Target, the GrdX protein from Synergistota: MLEGGVPVGLFPFFYVCITNNKDLAECVDDPRLVEGSAISVLTIARDMVHQGWKLVASPLYGNFKPAQQPYRTLILSRRDENTQISADSYSLELIESAMNIFRECEIKRIPGDMPDQIDSDYKYVDFALMEDTLRECGILRCDLHRCTRG

Starting antibody Fv, with each chain numbered sequentially: VH: EVQLLESGGGVVQPGGSLRLSCAASGFTLGFYKMNWVRQAPGRGLEWVSAIYGISGLTYYADSVKGRFTISRDNSKNTLYLQMNSLRAEDTAVYYCAKDEILESPPGRRTTIAYWGQGTLVTVSS VL: DIVMTQSPLSLPVTPGEPASISCRSSQSLQLSKNNDMLDWYLQKPGQSPQLLIYLASNRYSGVPDRFSGSGSGTDFTLKISRVEAEDVGVYYCMQSYKYAATFGQGTRLEIK

Folding the sequences together gives this model.
């Protein structure tokens, strides 16, 4: 039994955050920063699910239509380093569904190709939507103001 | 049992290069944040560099940035520090260090918990 | 970089007496309530450093309960309730809030 009373093996031991949001990546431990679109983020996450990782939360989050938010952040977890590699089918279904939605949508905003204030707003909103999940996973390094105003 | 064994230290002239190795056993290196920390003779501890386990993202102290490169070979379970353009102030014992994932509900944190024995690098004419 | 300042730098102690070491950071290390990114290490003579306290107040596995950490924000304290001969060495605080990670200058604890 680890300190704090949590039984070994009940919670994922490892977390990774995959994101194309540079401001968010500066606020988390072990970030996988991806150059490019939300599709690129989803593709890398899918590859990691094939390596034994599982989604922590839905890849389709927030109130915005997928094609209107240029930034995407996924958190994957793995129970321990000895877990047999077996792709989680539910995670794959969610990622593939999200990828299809993004492929079928007309992309209106892409990272870095918009006025600075609008780009900053999109990065802020993405972080704000993920902040509680990042904190609950224990991978949040610093508060938003210190990381994003920097 | 976690074990870290540094090697590759020695005497080198200013401007020279040296590559340190850290052989790890008792854990899978590619899952954990690994660090290099140095200690000049008679002086305190100085963090030098780290590499994240999953992402492989690297960080460096300003004093070594552009000159040192942290890397690893997960198939050999080995961490490396390539040191170029060495200066007298780089003289130190270099420690390989592994983070531990520490839980304190509702939080968790990773911090340095395991240290090797160190390897001495001396930069001298 | 975040500057970590320890005091005292030298601490002679009579065996069985308490000891207290202060660490101050140039900026807050608090990520959230009760979640400060401050760790304490002991380096005994001729040995590698060892972790004592993490997240300001949590004892690492195997550390005797005579060691305790406290503080928040910018001011932190390591206390030893009754110093023993094996506690001799240099004590370092370290912040892991922001890269580059930084250590205090160290406090040398000695038996007088």
């Amino acid at each position: 039994m680890l300190e704090g009373g949590v039984p070994v093996g009940l919670f994922p031991f490892f977390y990774v955050c995959i994101t194309n949001n540079k401001d968010l990546a500066e606020c988390v431990d072990d970030p996988r920063l991806v150059e490019g679109s939300a599709i690129s983020v989803l593709t890398i996450a899918r590859d990691m699910v094939h390596q034994g990782w599982k989604l922590v939360a839905s890849p389709l989050y927030g109130n915005f239509k997928p094609a209107q938010q240029p930034y995407r952040t996924l958190i994957l977890s793995r129970r321990d380093e000895n877990t047999q590699i077996s792709a989680d089918s539910y995670s794959l279904e969610l990622i593939e569904s999200a990828m299809n939605i993004f492929r079928e949508c007309e992309i209106k905003r892409i990272p870095g190709d918009m006025p600075d204030q609008i780009d900053s707003d999109y990065k802020y909103v993405d972080f704000a939507l993920m902040e509680d999940t990042l904190r609950e996973c224990g991978i949040l390094r610093c508060d938003l103001h210190r990381c994003t105003r920097g | 049992e976690v074990q870290l064994l540094e090697s590759g230290g020695g005497v080198v002239q200013p401007g020279g290069s040296l590559r340190l190795s850290c052989a790890a056993s008792g854990f899978t290196l590619g899952f954990y944040k690994m660090n290099w920390v140095r200690q000049a003779p008679g002086r305190g501890l100085e963090w030098v560099s780290a590499i994240y386990g999953i992402s492989g993202l690297t960080y460096y102290a300003d004093s070594v940035k552009g000159r040192f490169t942290i890397s690893r070979d997960n198939s050999k379970n080995t961490l490396y520090l390539q040191m170029n353009s060495l200066r007298a102030e780089d003289t130190a014992v270099y420690y390989c260090a592994k983070d531990e994932i520490l839980e304190s509900p509702p939080g968790r944190r990773t911090t340095i918990a395991y240290w090797g024995q160190g390897t001495l690098v001396t930069v001298s004419s | 970089d975040i500057v970590m300042t320890q005091s005292p730098l030298s601490l002679p102690v009579t065996p069985g007496e308490p000891a207290s070491i202060s660490c101050r950071s140039s900026q807050s290390l608090q990520l959230s309530k009760n979640n400060d990114m401050l760790d304490w290490y002991l380096q005994k003579p001729g040995q590698s450093p060892q972790l004592l306290i993490y997240l300001a107040s949590n004892r690492y596995s195997g550390v005797p309960d005579r060691f305790s950490g406290s503080g928040s924000g910018t001011d932190f304290t390591l206390k030893i309730s009754r110093v023993e001969a094996e506690d001799v060495g240099v004590y370092y605080c370290m912040q892991s809030y922001k890269y580059a990670a930084t250590f205090g200058q160290g406090t040398r604890l000695e038996i007088k």

All structures and binding effects described here are predicted by computation, and none has been measured.

## Design 1

Heavy Y32W + Y52H + S55K + light L31Y is strongly disfavored by the calculation. In the starting design, heavy Tyr32 rests on target Phe14, heavy Tyr52 and Ser55 hydrogen-bond to target Asp29 and Asp30 respectively, and light Leu31 lies against target Leu140, Arg141 and Cys142. The variant cannot be placed reliably, and no single substitution can be blamed.

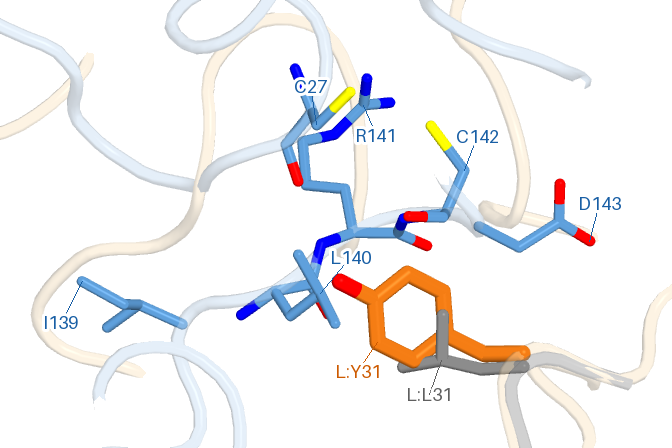
Light L31Y overlaid on the earlier pose, with the old side chain gray, the new one orange, and target residues including Leu140, Arg141 and Cys142 blue. The close-ups each come from a single predicted structure, whose polar contacts are dashed; a bond that most other predictions lack is treated as absent in the text.

## Design 2

Light M37L scores far below the starting design, which remains the incumbent. Light Met37 has no stable contact with the target, and the branched leucine leaves the binding mode uncertain. The contacts do not explain the loss.

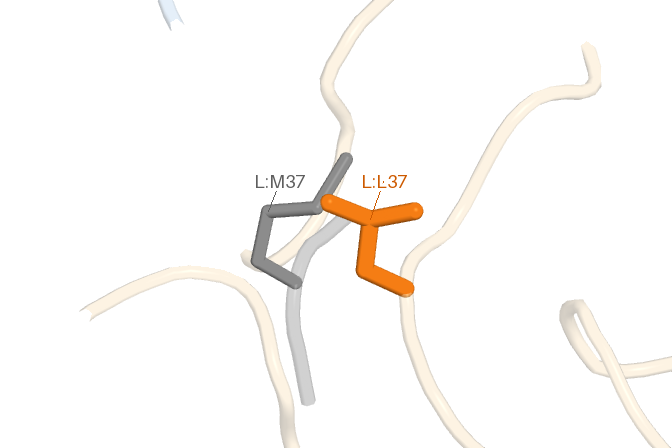
Light M37L, with no target residue near enough to draw.

## Design 3

Light N35K is predicted to improve binding and becomes the incumbent. Neither side chain at this CDR-L1 position touches the target consistently. Elsewhere, heavy Thr28 gains contact with target Glu81 and heavy Pro105 with target Tyr15, so the benefit may be indirect.

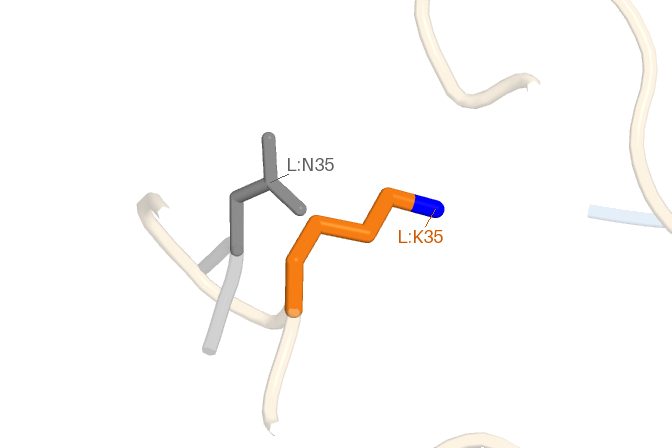
Light N35K, with no target residue in drawing range.

## Design 4

The calculation favors heavy S55G + E103R + light M37L + Y99H, and all four substitutions carry forward. In CDR-L3, light Tyr99 rested on target Arg141. Histidine keeps that contact, adds target Glu26 and Pro31, and hydrogen-bonds to the backbone of target Ala25, Glu26 and Val28. Its compact, polar ring plausibly suits these backbone groups.

Heavy Gly55 gives up serine's side-chain contacts but keeps the backbone hydrogen bond to target Asp30. Heavy Arg103 reaches target Phe11 and Phe13, where glutamate had no lasting partner. Light Leu37, disfavored alone in design 2, now meets target Arg141. It may depend on its new surroundings or simply be outweighed, since the individual effects are not separated.

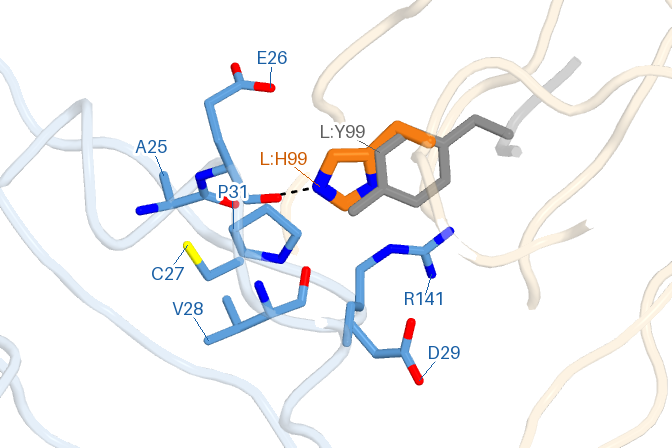
Light Y99H among target Ala25, Glu26, Val28, Pro31 and Arg141.

## Design 5

Heavy F31Y + Y32H + Y59H scores below the incumbent. In CDR-H1, Tyr31 keeps phenylalanine's packing and adds a hydrogen bond to target Arg78, while the smaller His32 holds target Phe14 and Glu81 but loses Phe13. Heavy position 59 stays peripheral, and heavy Leu57 loses target Leu33. The reduced nonpolar packing may outweigh the new bond.

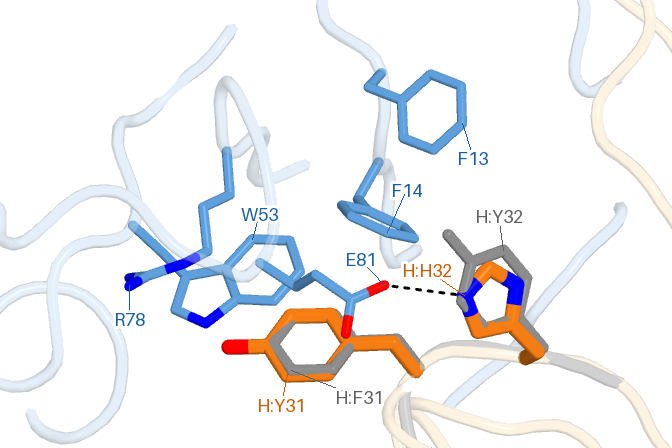
Heavy F31Y + Y32H beside target Phe13, Phe14, Arg78 and Glu81.

## Design 6

Heavy L57M + S104T + light Y97N is predicted to boost binding and takes over as the incumbent. Light Tyr97 lay against target Cys142 and Arg146, hydrogen-bonding to the latter. Asparagine instead bonds with target Arg141, and its short amide seems suited to reaching that residue's backbone. Heavy Met57 covers target Pro31 and Leu33 as leucine did, and heavy position 104 remains unengaged. The clearest change is at light 97, though its contribution is not isolated.

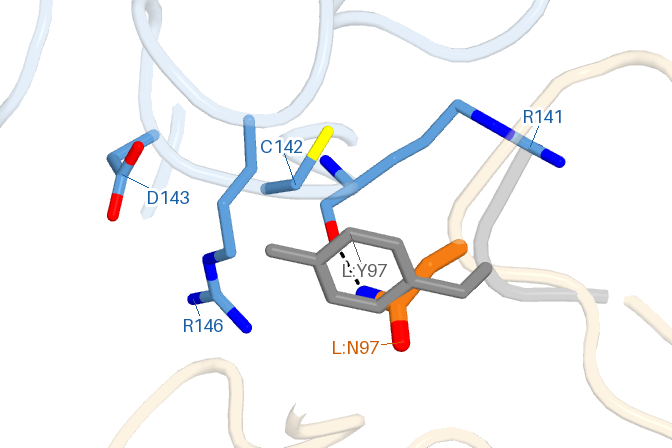
Light Y97N with target Arg141, Cys142, Asp143 and Arg146.

## Design 7

Heavy F31I + I54G + light N97Q + K98S is predicted to impair binding severely. No dependable complex emerges. Glycine removes the side chain that heavy Ile54 sets against target Val16, Asp30 and Trp53, and heavy position 31 loses the ring facing target Phe14 and Arg78. Both light substitutions alter residues bonded to target Arg141. Any of these could contribute.

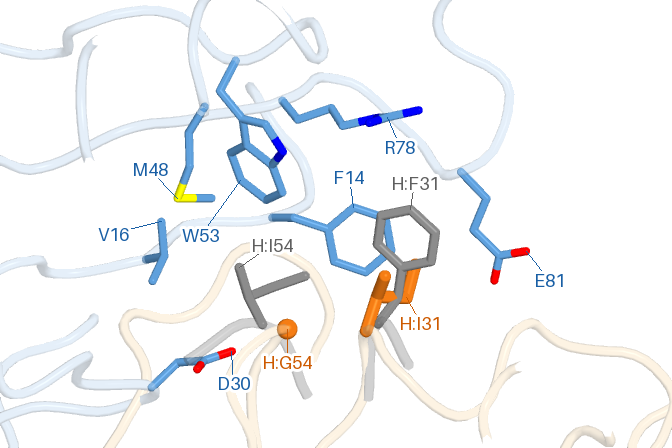
Heavy I54G + F31I overlaid on the earlier pose, near target Phe14, Val16, Trp53 and Arg78.

## Design 8

Heavy G107A scores far below the incumbent. This CDR-H3 glycine has no persistent target contact, yet the alanine variant has no well-defined placement. The loop may need a backbone shape that favors glycine, or may lack room for a methyl group.

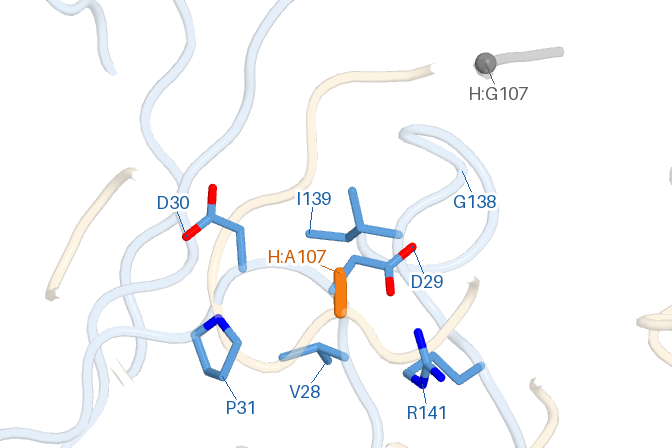
Heavy G107A overlaid on the earlier pose, with target Asp29, Gly138, Ile139 and Arg141.

## Design 9

The calculation heavily disfavors heavy G55W + light S28Y + L31S. The tryptophan spreads over target residues including Val16, Ile18, Ile44 and Met48, but the antibody shifts. Heavy Tyr52 loses target Pro31, and heavy Met57 loses target Leu33. In CDR-L1, the backbone hydrogen bonds to target Arg135 and Arg146 disappear, along with light Leu31's packing on target Leu140 through Cys142. A new hydrophobic patch apparently cannot repay these losses.

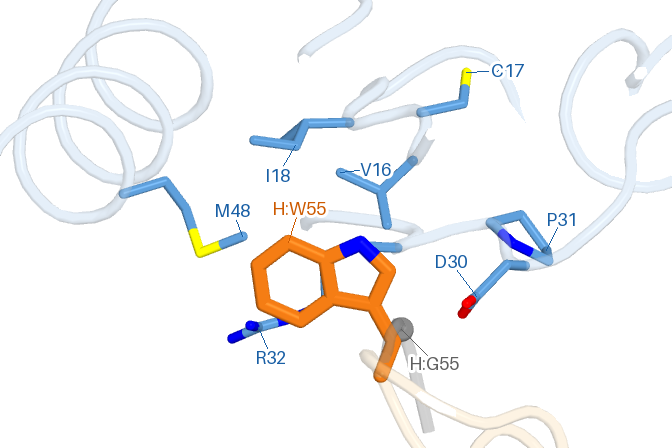
Heavy G55W with target Val16, Ile18, Asp30, Arg32 and Met48.

## Design 10

Heavy G53H is predicted to diminish binding sharply. This CDR-H2 glycine only grazes target Asp30, but its neighbors, heavy Tyr52 and Ile54, both press against that residue. A ring here may crowd the loop, although the variant's placement is too uncertain to show it.

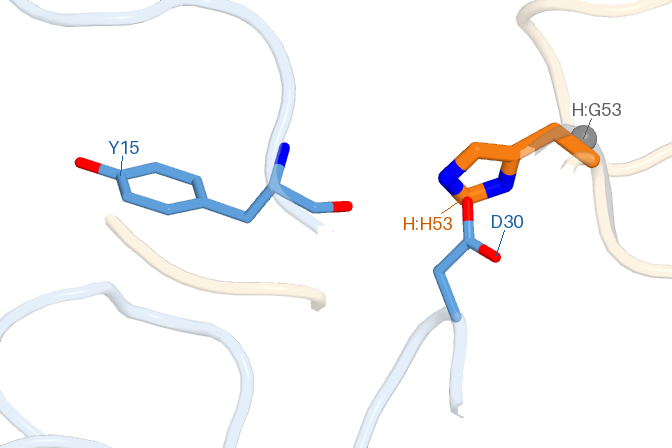
Heavy G53H overlaid on the earlier pose, beside target Tyr15 and Asp30.

## Design 11

Light H99V scores far below the incumbent. Valine's side chain cannot replace histidine's hydrogen bonds to the backbone of target Ala25 and Val28, and it only brushes target Arg141. The antibody moves, separating light Leu37 from target Arg141 and heavy Ile101 from target Phe13. This suggests that the histidine helps position the wider interface.

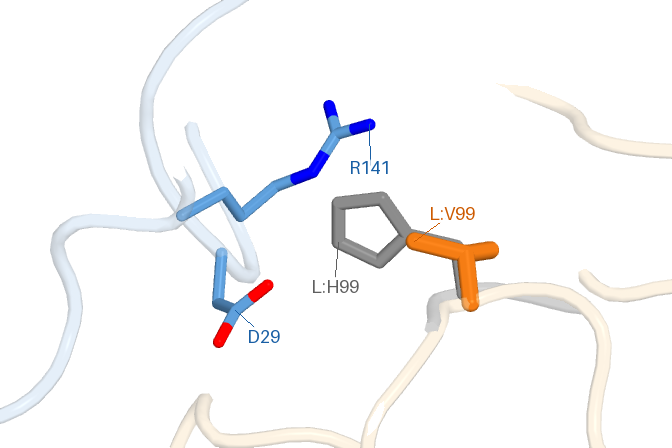
Light H99V near target Asp29 and Arg141, with the old binder overlaid on the new pose.

## Design 12

Heavy Y59R is strongly disfavored by the calculation. Heavy Tyr59 makes only glancing contact with target Ala25, Glu26 and Pro31. Arginine might seem a match for the glutamate, but no trustworthy complex results, and such faint contacts leave the size of the loss unexplained.

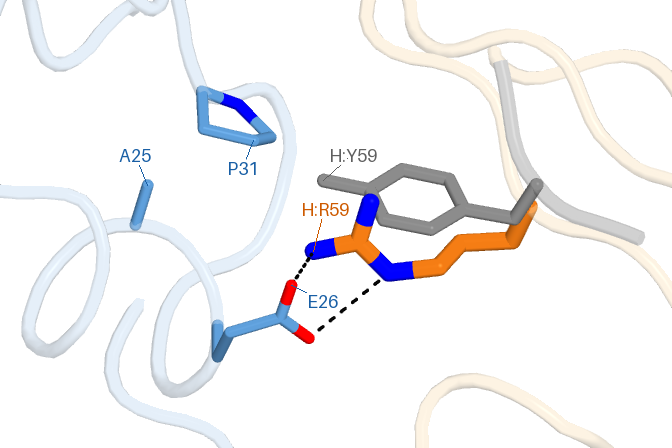
Heavy Y59R with target Ala25, Glu26 and Pro31.

## Design 13

Heavy Y52Q is predicted to impair binding greatly. The tyrosine lies along target Asp29, Asp30 and Pro31 and hydrogen-bonds to target Arg141. Glutamine can form hydrogen bonds but lacks the broad, rigid ring, which may be why the variant finds no settled binding mode.

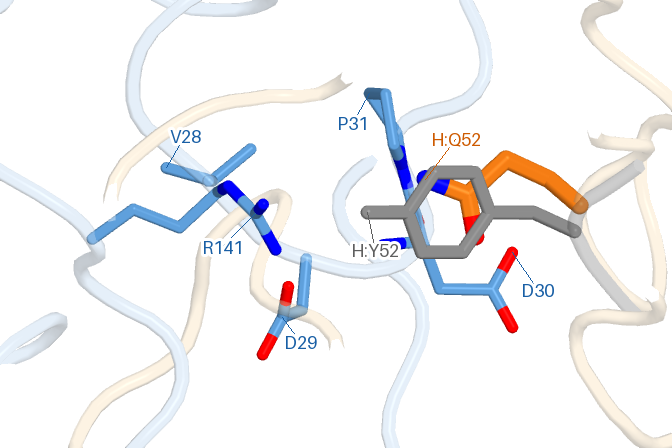
Heavy Y52Q overlaid on the earlier pose, with target Asp29, Asp30, Pro31 and Arg141.

## Design 14

With heavy R103L, the design scores far below the incumbent and cannot be positioned reliably. In the incumbent, this CDR-H3 arginine merely skims target Phe11, so direct contact explains little. Its charge or its influence on loop shape may matter.

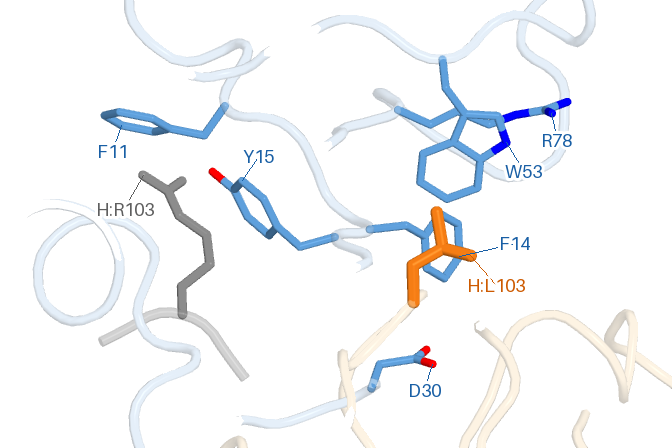
Heavy R103L overlaid on the earlier pose, with target Phe11, Phe14 and Tyr15.

## Design 15

Heavy F31L + Y52D + R103N + light S32R is heavily disfavored by the calculation. The complex is unresolved, so any cause is inferred. Both aromatic rings are lost, and heavy Asp52 would bring negative charge beside target Asp29 and Asp30. Light Arg32 could likewise repel target Arg135, which serine only just reached.

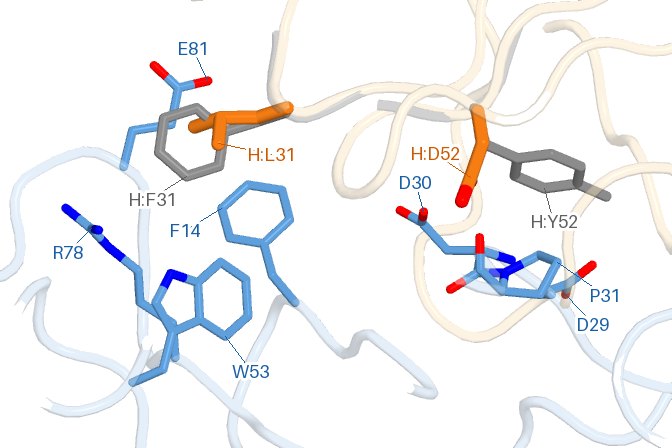
Heavy F31L + Y52D overlaid on the earlier pose, near target Phe14, Asp29, Asp30 and Arg78.

## Design 16

Heavy Y52L is predicted to diminish binding. Leucine retains target Pro31 but loses target Asp29, Asp30 and the hydrogen bond to Arg141. Heavy Tyr59 gains a bond to target Glu26, while heavy Ile54 and light Leu31 lose some packing. The drop is smaller than with glutamine, suggesting that nonpolar bulk does part of tyrosine's job.

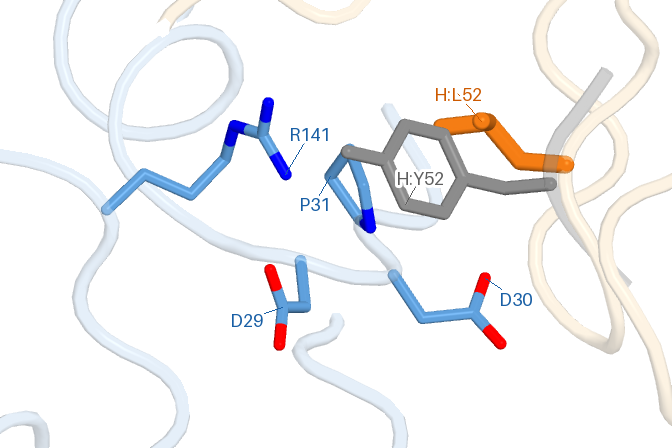
Heavy Y52L with target Asp29, Asp30, Pro31 and Arg141.

## Design 17

Heavy I54F + M57L + light H99Y scores far below the incumbent, with no reliable arrangement on the target. Phenylalanine may be too bulky for heavy Ile54's place against target Val16 and Trp53. The other substitutions restore starting residues, and light Tyr99 probably forfeits histidine's bonds to the target backbone. Their separate effects are unknown.

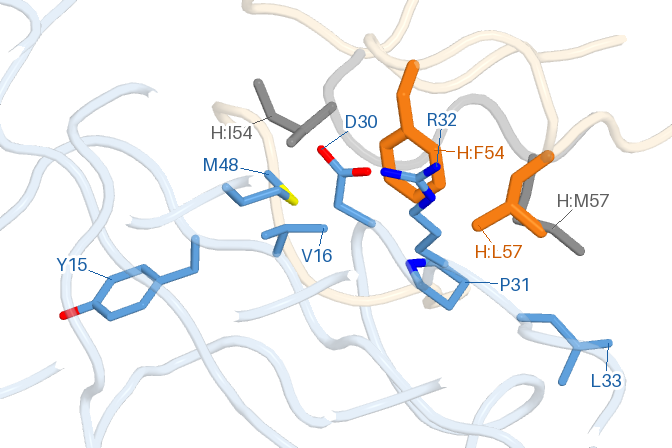
Heavy I54F + M57L overlaid on the earlier pose, with target Val16, Asp30, Pro31 and Leu33.

## Final design

Design 6 is the best overall and scores far above the start. It carries heavy S55G + L57M + E103R + S104T and light N35K + M37L + Y97N + Y99H.

Final sequence: VH: EVQLLESGGGVVQPGGSLRLSCAASGFTLGFYKMNWVRQAPGRGLEWVSAIYGIGGMTYYADSVKGRFTISRDNSKNTLYLQMNSLRAEDTAVYYCAKDEILRTPPGRRTTIAYWGQGTLVTVSS VL: DIVMTQSPLSLPVTPGEPASISCRSSQSLQLSKNKDLLDWYLQKPGQSPQLLIYLASNRYSGVPDRFSGSGSGTDFTLKISRVEAEDVGVYYCMQSNKHAATFGQGTRLEIK

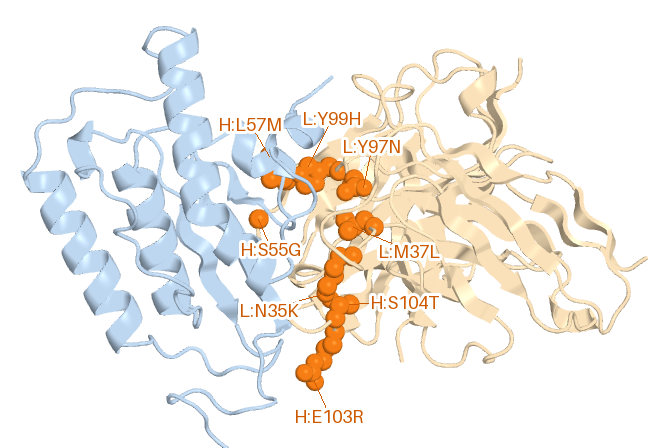
The final complex, with the target pale blue, the binder pale orange, and side chains that differ from the start as orange spheres.

## What the target wants

On the heavy chain, the predictions favor aromatic Phe31 and Tyr32 against target Phe14 and Glu81, with nonpolar Ile101 covering target Phe13 and Phe14. Around target Asp29 to Leu33, they favor a close-fitting CDR-H2: tyrosine's ring and hydroxyl at 52, aliphatic side chains at 54 and 57, and glycines at 53 and 55.

On the light chain, the favored interface centers on target Arg141. Light Leu31 and Leu37 supply nonpolar packing, the backbone of light 96 to 98 supplies hydrogen bonds, and light His99 links to the backbone of target Ala25 and Val28. Among these contacts, single substitutions most directly support heavy Tyr52 and light His99.

The predictions argue against enlarging heavy Gly53 or Gly107, trading those two key rings for aliphatic side chains, or gaining local packing at the cost of contacts elsewhere. They also favor keeping heavy Tyr59 and Arg103: a residue that hardly touches this target is not necessarily free to change.